# Side chains at an antibody interface with an L1-like Ig domain

The starting design is an antibody Fv modelled against an Ig-like C2-type domain of human neural cell adhesion molecule L1-like protein.

Target sequence: PSVPKFPKEKIDPLEVEEGDPIVLPCNPPKGLPPLHIYWMNIELEHIEQDERVYMSQKGDLYFANVEEKDSRNDYCCFAAFPRLRTIVQKMPMKLT

Starting design: VH: QVQLQESGPGLVKPSETLSLTCTVSGFSIGNNLWHWVRQAPGKGLEWLGVIWEAERTSYNTPFTSRLTISVDTSKNQFSLKLSSVTAADTAVYYCARQESSYFDHWGQGTLVTVSS VL: EIVLTQSPDFQSVTPKEKVTITCRASQSVSKYLHWYQQKPDQSPKLLIKHATTLESGIPSRFSGSGSGTDFTLTINSLEAEDAATYYCQQGRFLPVTFGQGTKLEIK

Modelled complex:
Amino acid sequence: PSVPKFPKEKIDPLEVEEGDPIVLPCNPPKGLPPLHIYWMNIELEHIEQDERVYMSQKGDLYFANVEEKDSRNDYCCFAAFPRLRTIVQKMPMKLT
Amino acid sequence: QVQLQESGPGLVKPSETLSLTCTVSGFSIGNNLWHWVRQAPGKGLEWLGVIWEAERTSYNTPFTSRLTISVDTSKNQFSLKLSSVTAADTAVYYCARQESSYFDHWGQGTLVTVSS
Amino acid sequence: EIVLTQSPDFQSVTPKEKVTITCRASQSVSKYLHWYQQKPDQSPKLLIKHATTLESGIPSRFSGSGSGTDFTLTINSLEAEDAATYYCQQGRFLPVTFGQGTKLEIK
């Protein structure tokens, strides 16, 4: 009974200077397709997307040019596998 | 065979604790987001709280001092305890599963009446 | 807390007519607005997710539109079985909130 899982190890903070681009990787676990990926903070608020901050087709969260307001410690990738009836959460990521 | 089913006493005395269980089949309890929502007779829907990752919770503001939501992974169940109940807590209680930001599966609901 | 205000509270409708129900949010909820149908003594049933996406198994006469603060549920050519109470729900922010409901009855 293999259930998709993210690693439980705490993820090192991602450091970036204001104005530079950065990517927060999701790297979802292998599982039975289809796969739905979404990003929320630990308060279950969806990360709003626009031309500057958006999710790629692979599920990675892209920042075209980081602003001070993007500095947070709770970016979470969620991977939903409908056919496995499972939603798994990646450990929170910090952007500084 | 996906099913959420509420169970518990239908009658609770004032000042006591209302205790309900949602039994889940077709989903793994620890790998999903589980909610309680209630509806007073003839009234609208009121969100009570959520549990996810088997242990993280968030409760609606009026209930933060009285509400506890917990998971029993061995029984594939999650539970609600609401302390110090009054007649205002009389309602149909639903358990529900969150997908993205909406509820795609609901239990059938169980009426709990608070009365002497 | 996000307040969702539905309009109308109640509507008596002739079969085959078009019905429009609105939901206004007190602040933007982006696309995270969803619609449910609830018949007497039943649990809510998801109709529309993310403002516009029809849930699998829901008749195509139902549709949703809007983004941000103003949302609309439309029933094209109402059928008798559509008599129910309809709720909008936002999921952008906790606490999750619902509109007060719109009851549709058949004339």
């Amino acid at each position: 009974p293999s259930v998709p899982k993210f690693p439980k190890e705490k993820i090192d903070p991602l450091e970036v200077e204001e104005g530079d681009p950065i990517v927060l990787p999701c790297n979802p676990p292998k599982g039975l397709p289809p796969l739905h990926i979404y990003w929320m903070n630990i308060e279950l608020e969806h990360i709003e997307q626009d031309e500057r901050v958006y999710m790629s087709q692979k599920g990675d969260l892209y920042f075209a040019n980081v602003e001070e307001k993007d500095s947070r410690n709770d970016y979470c990738c969620f991977a939903a596998f409908p056919r496995l009836r499972t939603i798994v959460q990646k450990m929170p990521m910090k952007l500084t | 065979q996906v099913q959420l089913q509420e169970s518990g006493p239908g009658l609770v005395k004032p000042s006591e604790t209302l205790s309900l269980t949602c039994t889940v089949s077709g989903f793994s309890i620890g790998n999903n987001l589980w909610h309680w929502v209630r509806q007073a007779p003839g009234k609208g829907l009121e969100w009570l709280g959520v549990i996810w990752e088997a242990e993280r919770t968030s409760y609606n503001t009026p209930f933060t001092s009285r509400l506890t939501i917990s998971v029993d992974t061995s029984k594939n169940q999650f539970s609600l305890k609401l302390s110090s109940v009054t007649a205002a807590d009389t309602a149909v209680y639903y358990c529900a599963r969150q997908e993205s930001s909406y509820f795609d599966h609901w239990g059938q609901g169980t009426l709990v009446t608070v009365s002497s | 807390e996000i307040v969702l205000t539905q309009s109308p509270d109640f509507q008596s409708v002739t079969p085959k007519e078009k019905v429009t129900i609105t939901c206004r949010a007190s602040q933007s909820v982006s696309k995270y607005l969803h619609w449910y149908q609830q018949k007497p003594d039943q649990s809510p049933k998801l109709l529309i997710k993310h403002a516009t996406t029809l849930e699998s198994g829901i008749p195509s006469r139902f549709s949703g539109s809007g983004s941000g603060t103003d949302f609309t549920l439309t029933i094209n050519s109402l059928e008798a079985e559509d008599a129910a109470t309809y709720y909008c729900q936002q999921g952008r922010f906790l606490p999750v909130t619902f509109g007060q409901g719109t009851k549709l009855e058949i004339k």

The heavy chain lies along the target strand from Arg85 to Gln89. Heavy Val2, Gly26, Phe27 and Asn32 gather around target Arg85, while heavy Trp52 and Glu53 meet target Gln89. On a nearby target loop, Leu44 sits among heavy Leu33, Val50 and Trp52 and light Leu94, and the light chain covers target Glu45, His46 and Glu48.

Numbering is sequential along each chain. Every structure and every reported effect comes from computational prediction, with nothing measured.

## Candidate 1: heavy N32D and L33I

Here heavy N32D and L33I are examined. In CDR-H1, Asn32 hydrogen-bonds to the backbone of target Arg85, and Leu33 rests against target Leu44 and Ile87. Predicted binding is greatly diminished, so the starting design remains the baseline. No reliable pose emerges. Aspartate lacks the amide's hydrogen-bond donor and isoleucine branches closer to the backbone, so either could spoil the fit.

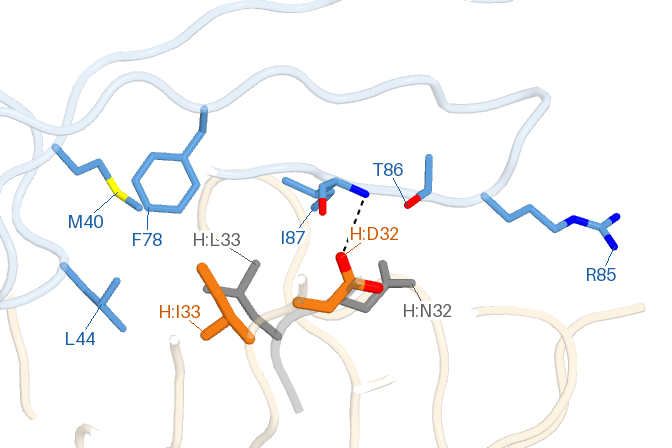
Heavy N32D and L33I, with old side chains gray, new ones orange, and target residues including Leu44, Arg85 and Ile87 blue. In every panel, a dashed line is a polar contact in that particular model; the text counts only contacts that most of the models share.

## Candidate 2: light Y32G

Light Y32G removes the CDR-L1 ring that lies against target His46. Predicted binding after this substitution is far worse than the baseline's, and it is dropped. The Fv cannot be placed with confidence. The ring probably supplies important packing, though glycine may also make the loop too flexible.

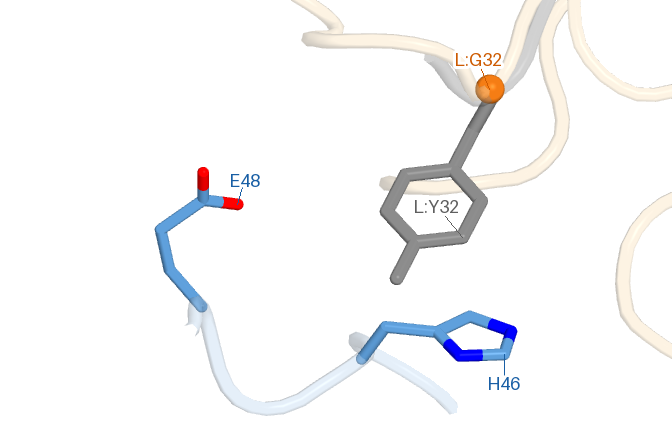
Light Y32G laid onto the earlier design's pose, beside target His46 and Glu48.

## Candidate 3: heavy E99D

Heavy E99D shortens a CDR-H3 glutamate that only grazes target His36, Tyr38, Ala80 and Ile87. With it, the modelled hold on the target tightens, and this becomes the baseline. Asp99 hydrogen-bonds to target Tyr38 and packs against Ile87, while heavy Asn31 picks up target Val88. The charge is unchanged, so the shorter reach presumably positions the carboxylate better.

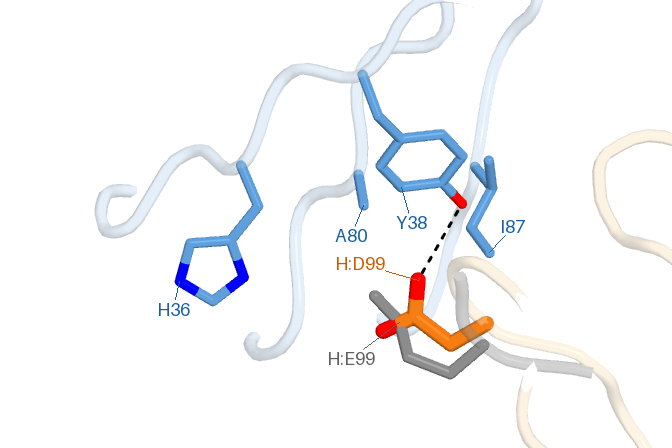
Heavy E99D among target His36, Tyr38, Ala80 and Ile87.

## Candidate 4: light F93L

Light F93L replaces the CDR-L3 phenylalanine resting on target Glu45. Once it is made, the Fv is expected to grip about as tightly as the baseline, which keeps Phe93. Leucine makes the same contact, suggesting that an aromatic ring is unnecessary here.

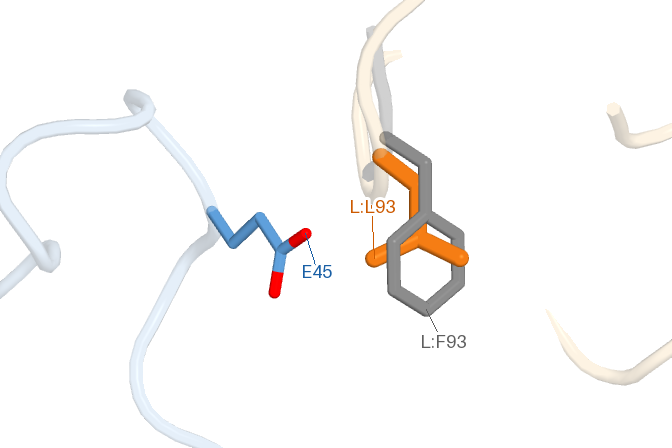
Light F93L beside target Glu45.

## Candidate 5: heavy L33W and E53S

Heavy L33W enlarges the residue against target Leu44 and Ile87, and heavy E53S trims the CDR-H2 contact with target Gln89. Due to the pair, the computed interaction is severely undermined, and neither is kept. There is no dependable pose to inspect. Tryptophan may overfill the leucine's space, but the shorter residue at 53 could also contribute.

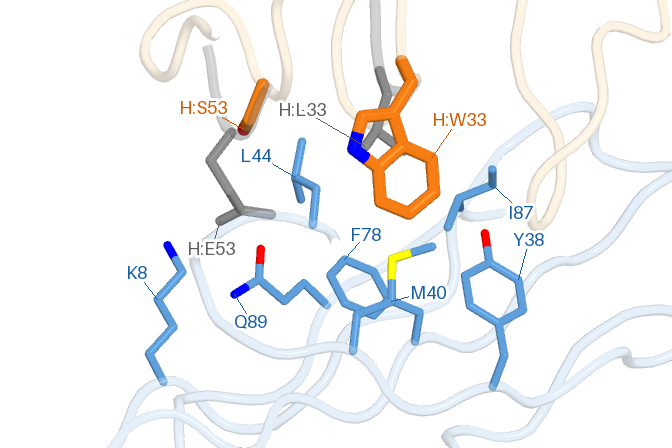
Heavy L33W and E53S with target residues including Leu44, Phe78, Ile87 and Gln89.

## Candidate 6: heavy S28R

Here heavy S28R is examined, at a CDR-H1 serine that just brushes target Arg85. Predicted binding is essentially unaffected, and the baseline stands. The arginine reaches target Val3, while heavy Asn31 loses target Val88. This looks like an even exchange of peripheral contacts.

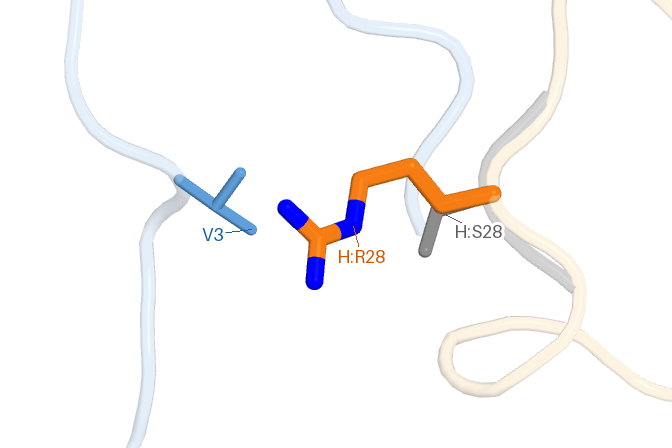
Heavy S28R beside target Val3.

## Candidate 7: light Y32H and F93E

Light Y32H changes the ring against target His46, and light F93E the one against target Glu45. Predicted binding afterwards falls far below the baseline's, so both are discarded. No trustworthy pose results. Glutamate could be repelled by this acidic loop, and histidine may pack less well than tyrosine, but their effects cannot be separated.

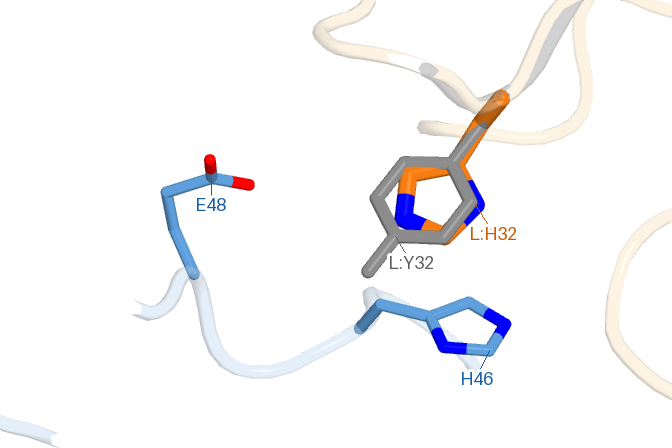
Light Y32H laid onto the earlier design's pose, near target His46 and Glu48.

## Candidate 8: heavy N31A

Heavy N31A cuts back a CDR-H1 residue that touches target Val88 and hydrogen-bonds through its backbone to target Thr86 and Ile87. With alanine, the predicted hold tightens, and the substitution joins heavy E99D in the baseline.

Ala31 itself only skims those three residues. However, heavy Asn32 gains a hydrogen bond to the backbone of target Ile87, heavy Glu53 gains one to the backbone of target Gln89, and light Arg92 packs against target Glu48. The smaller side chain may let its neighbours settle along the strand.

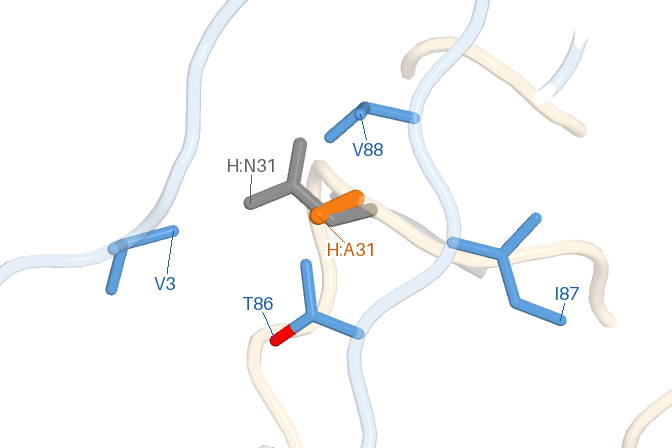
Heavy N31A with target Val3, Thr86, Ile87 and Val88.

## Candidate 9: heavy N32I and light S30Y

Heavy N32I replaces the amide bonded to the target backbone at Arg85 and Ile87, and light S30Y replaces a CDR-L1 serine hydrogen-bonded to target Glu48. Once both are made, the Fv is expected to grip far more loosely, and the baseline stays. The pose is unresolved. Isoleucine's side chain cannot hydrogen-bond, a plausible cause, although the bulky tyrosine may share the blame.

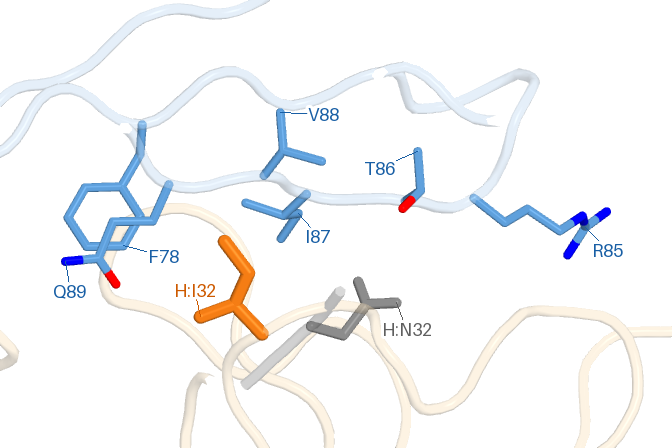
Heavy N32I with target Phe78 and the strand from Arg85 to Gln89.

## Candidate 10: heavy S100T and light Y32A

Heavy S100T adds a methyl to a CDR-H3 residue whose backbone hydrogen-bonds to target Tyr38 and His46, while light Y32A removes the ring against that histidine. The modelled interaction is badly undermined by the pair, which is set aside.

Light Ala32 has no consistent target contact, and heavy Thr100 keeps only the His46 bond. Heavy Asp99 also loses its bond to target Tyr38, and light Arg92 its packing against target Glu48. Given light Y32G, the missing ring is a likely contributor, though threonine may also disturb CDR-H3.

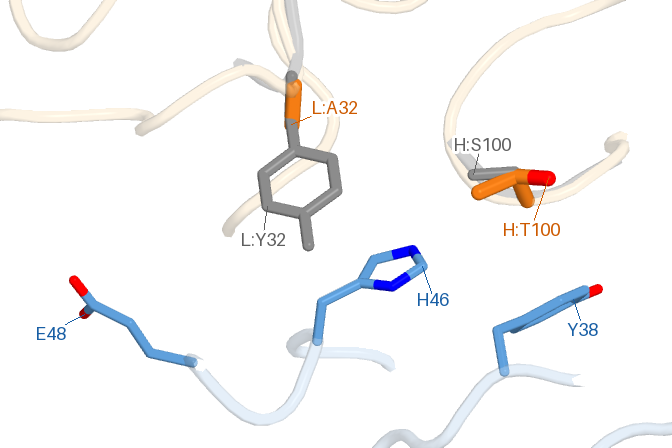
Heavy S100T and light Y32A with target Tyr38, His46 and Glu48.

## Candidate 11: heavy D99N and S100G

Here heavy D99N and S100G are examined. Both original residues hydrogen-bond to target Tyr38, with Asp99 also touching target Ile87 and Ser100 bonding to target His46. Predicted binding is sharply diminished, and neither change is retained. No convincing pose is found. The lost charge, a more flexible CDR-H3, or both might be responsible.

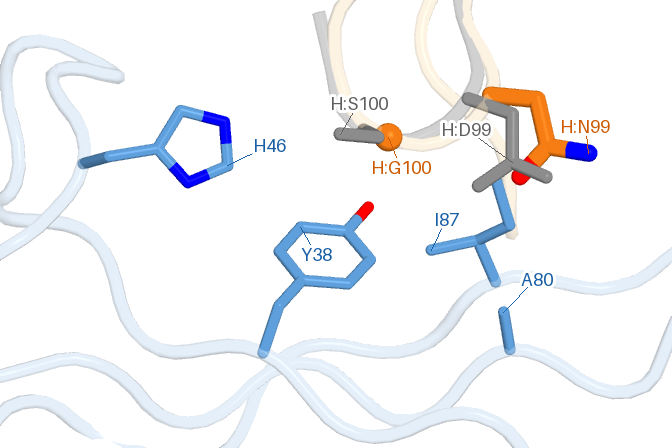
Heavy D99N and S100G with target Tyr38, His46, Ala80 and Ile87.

## Candidate 12: heavy G26D

Heavy G26D adds a carboxylate where CDR-H1 now only grazes target Arg85. Computed binding after this substitution is on par with the baseline's, and glycine stays. Despite their opposite charges, Asp26 hardly engages the arginine. Heavy Val2 loses its packing with target Arg85, as does light Arg92 with target Glu48, at no evident cost.

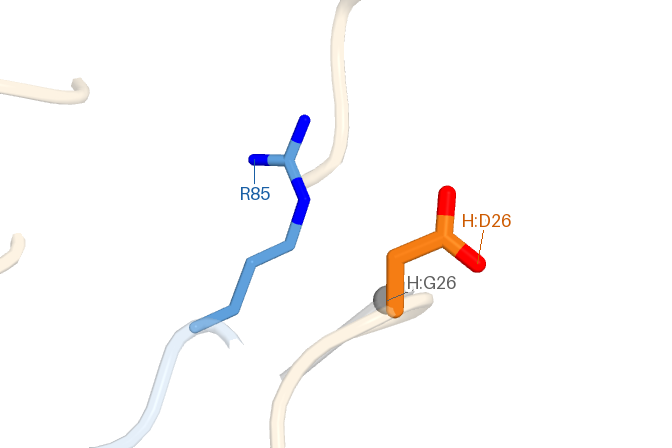
Heavy G26D beside target Arg85.

## Candidate 13: light R92N

Light R92N removes a CDR-L3 arginine that lies against target Glu48 and forms a salt bridge with it. With asparagine, the predicted hold is about unchanged, so the baseline keeps Arg92. Asn92 touches target Glu45 and hydrogen-bonds to both the backbone and side chain of target His46. Heavy Ser100 gains a bond to that histidine, while light Leu94 loses target Leu44. The new polar contacts seem to offset the losses.

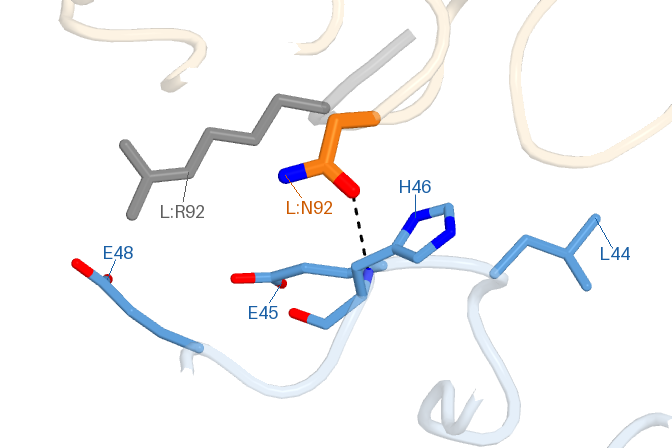
Light R92N with target Leu44, Glu45, His46 and Glu48.

## Candidate 14: heavy S101D and light G91Y

Heavy S101D and light G91Y enlarge two CDR3 residues that lightly touch target His46 and Leu44, respectively. Once they are made, the Fv is expected to grip more loosely than the baseline, and both are dropped.

Heavy Asp101 packs against and hydrogen-bonds to target His46. Light Tyr91 bonds to the backbone of target Leu44 and, through its own backbone, to His46, while light Leu94 gains target Glu45. But heavy Asn32 and Glu53 lose their bonds to the target backbone at Ile87 and Gln89, and heavy Trp52 leaves target Phe78. Gains on the loop appear to come at the expense of the strands.

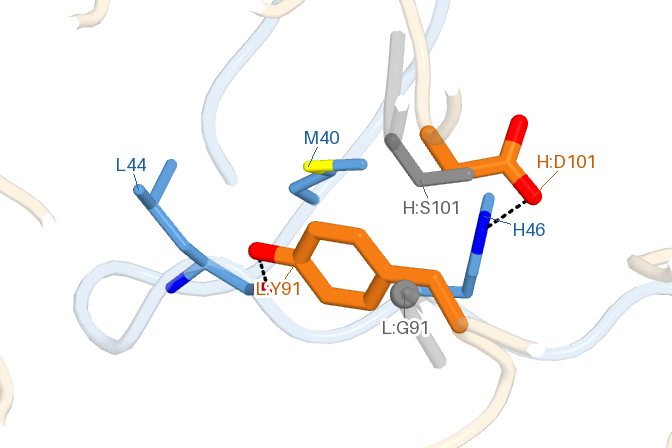
Heavy S101D and light G91Y with target Met40, Leu44 and His46.

## Candidate 15: heavy F27L and light R92H

Heavy F27L replaces the CDR-H1 ring against target Arg85, and light R92H the arginine paired with target Glu48. Due to these changes, the predicted interaction is heavily undermined, and the baseline stands. Leu27 still touches target Arg85, and His92 offers target Glu48 a hydrogen bond in place of the salt bridge. These contacts do not explain so large a drop, especially as light R92N gives up the same bridge harmlessly.

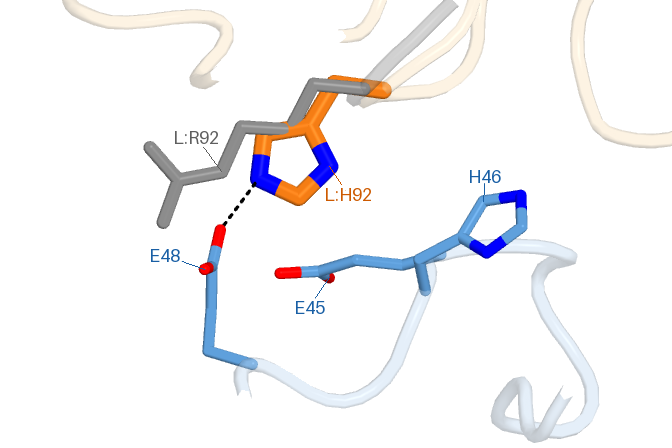
Light R92H with target Glu45, His46 and Glu48.

## Candidate 16: heavy A31T and R56Y

Here heavy A31T and R56Y are examined. Ala31 skims target Thr86 through Val88, and Arg56 in CDR-H2 leans on target Ile42. Modelled binding is greatly diminished, and the pair is discarded. The pose shifts, with neither new residue holding a stable contact. Light Arg92 parts from target Glu48, and light Leu94 from target Leu44. Either threonine's branching or tyrosine's rigid ring could be unseating the Fv.

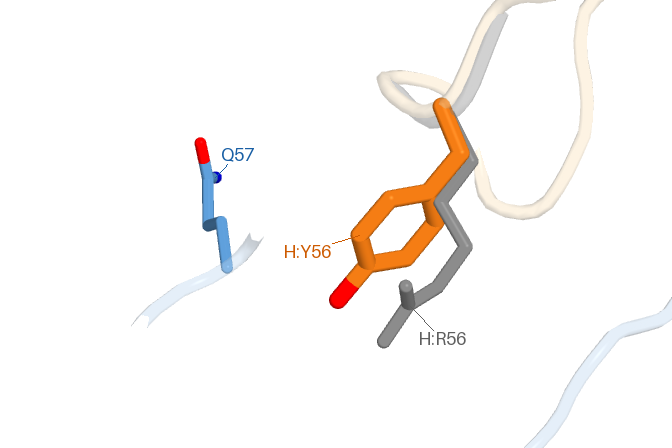
Heavy R56Y and target Gln57, with the old binder laid onto the new pose.

## Candidate 17: heavy R56A

Heavy R56A reduces the side chain against target Ile42 to a methyl. Predicted binding afterwards is far worse than the baseline's, so arginine stays. Although the pose is uncertain, this single change shows that the position matters. Arginine's long reach or its charge may be needed, and tyrosine would reproduce neither.

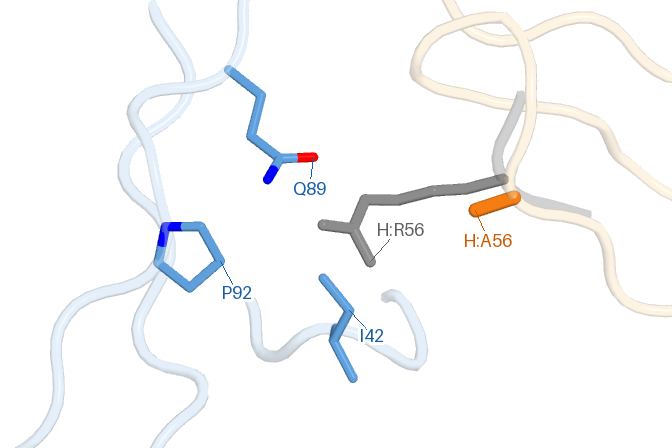
Heavy R56A laid onto the earlier design's pose, with target Ile42, Gln89 and Pro92.

## Candidate 18: light S30R and F93K

Light S30R replaces the serine hydrogen-bonded to target Glu48, and light F93K the ring on target Glu45. With both, the predicted hold tightens, and they enter the baseline. Arg30 packs against target Glu48 and forms a salt bridge with it, while light Arg92 loses its packing there. Lys93 retains the contact with target Glu45. Added positive charge plausibly suits this acidic loop, though neither substitution can be credited alone.

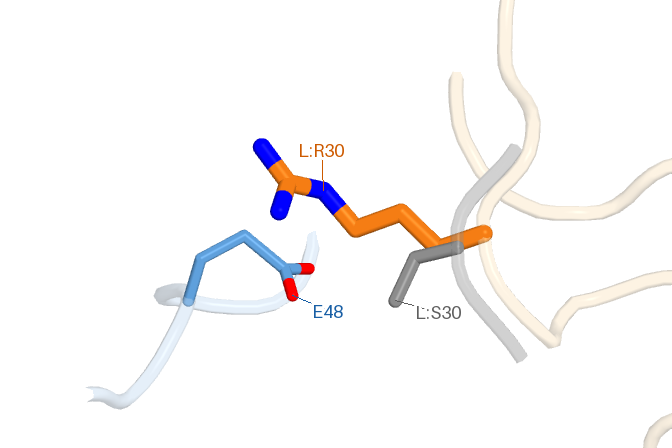
Light S30R beside target Glu48.

## The resulting design and what the target wants

Candidate 18 is the best overall, carrying heavy N31A and E99D with light S30R and F93K. It is predicted to bind far better than the starting design, with moderate confidence in the modelled interface.

Final design: VH: QVQLQESGPGLVKPSETLSLTCTVSGFSIGANLWHWVRQAPGKGLEWLGVIWEAERTSYNTPFTSRLTISVDTSKNQFSLKLSSVTAADTAVYYCARQDSSYFDHWGQGTLVTVSS VL: EIVLTQSPDFQSVTPKEKVTITCRASQSVRKYLHWYQQKPDQSPKLLIKHATTLESGIPSRFSGSGSGTDFTLTINSLEAEDAATYYCQQGRKLPVTFGQGTKLEIK

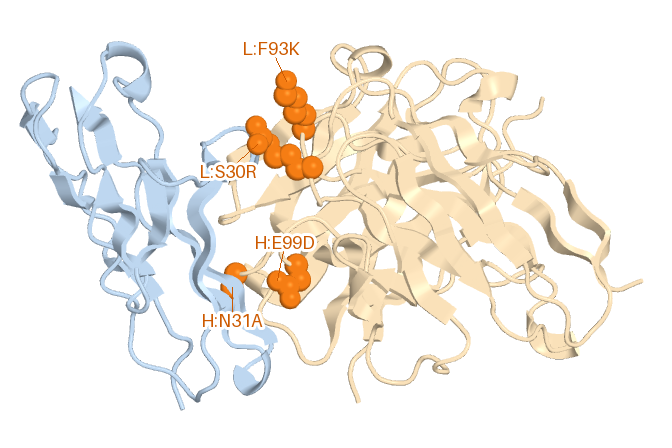
The whole final complex, with the target pale blue, the binder pale orange, and side chains that differ from the start as orange spheres.

Along the target strand from Arg85 to Gln89, the predictions favor hydrogen bonds to the backbone, made by heavy Asn32 and Glu53, with a small alanine at heavy 31. Around target Ile42, Leu44 and Phe78, they favor the existing packing by heavy Leu33 and Trp52 and the long side chain of heavy Arg56. Near target Tyr38, they prefer aspartate to glutamate at heavy 99.

On the target loop from Glu45 to Glu48, the predictions favor light Tyr32 against target His46, flanked by the basic pair at light 30 and 93. There is some latitude, since light 92 accepts asparagine and light 93 leucine, and the charges tried at heavy 26 and 28 make little difference.

The clearest things to avoid are stripping the side chain from light Tyr32 or heavy Arg56. Paired substitutions also argue, less directly, against altering heavy Asn32, Leu33 or Ser100, placing an acid opposite target Glu45, or adding bulk that gains loop contacts while giving up hydrogen bonds to the strand.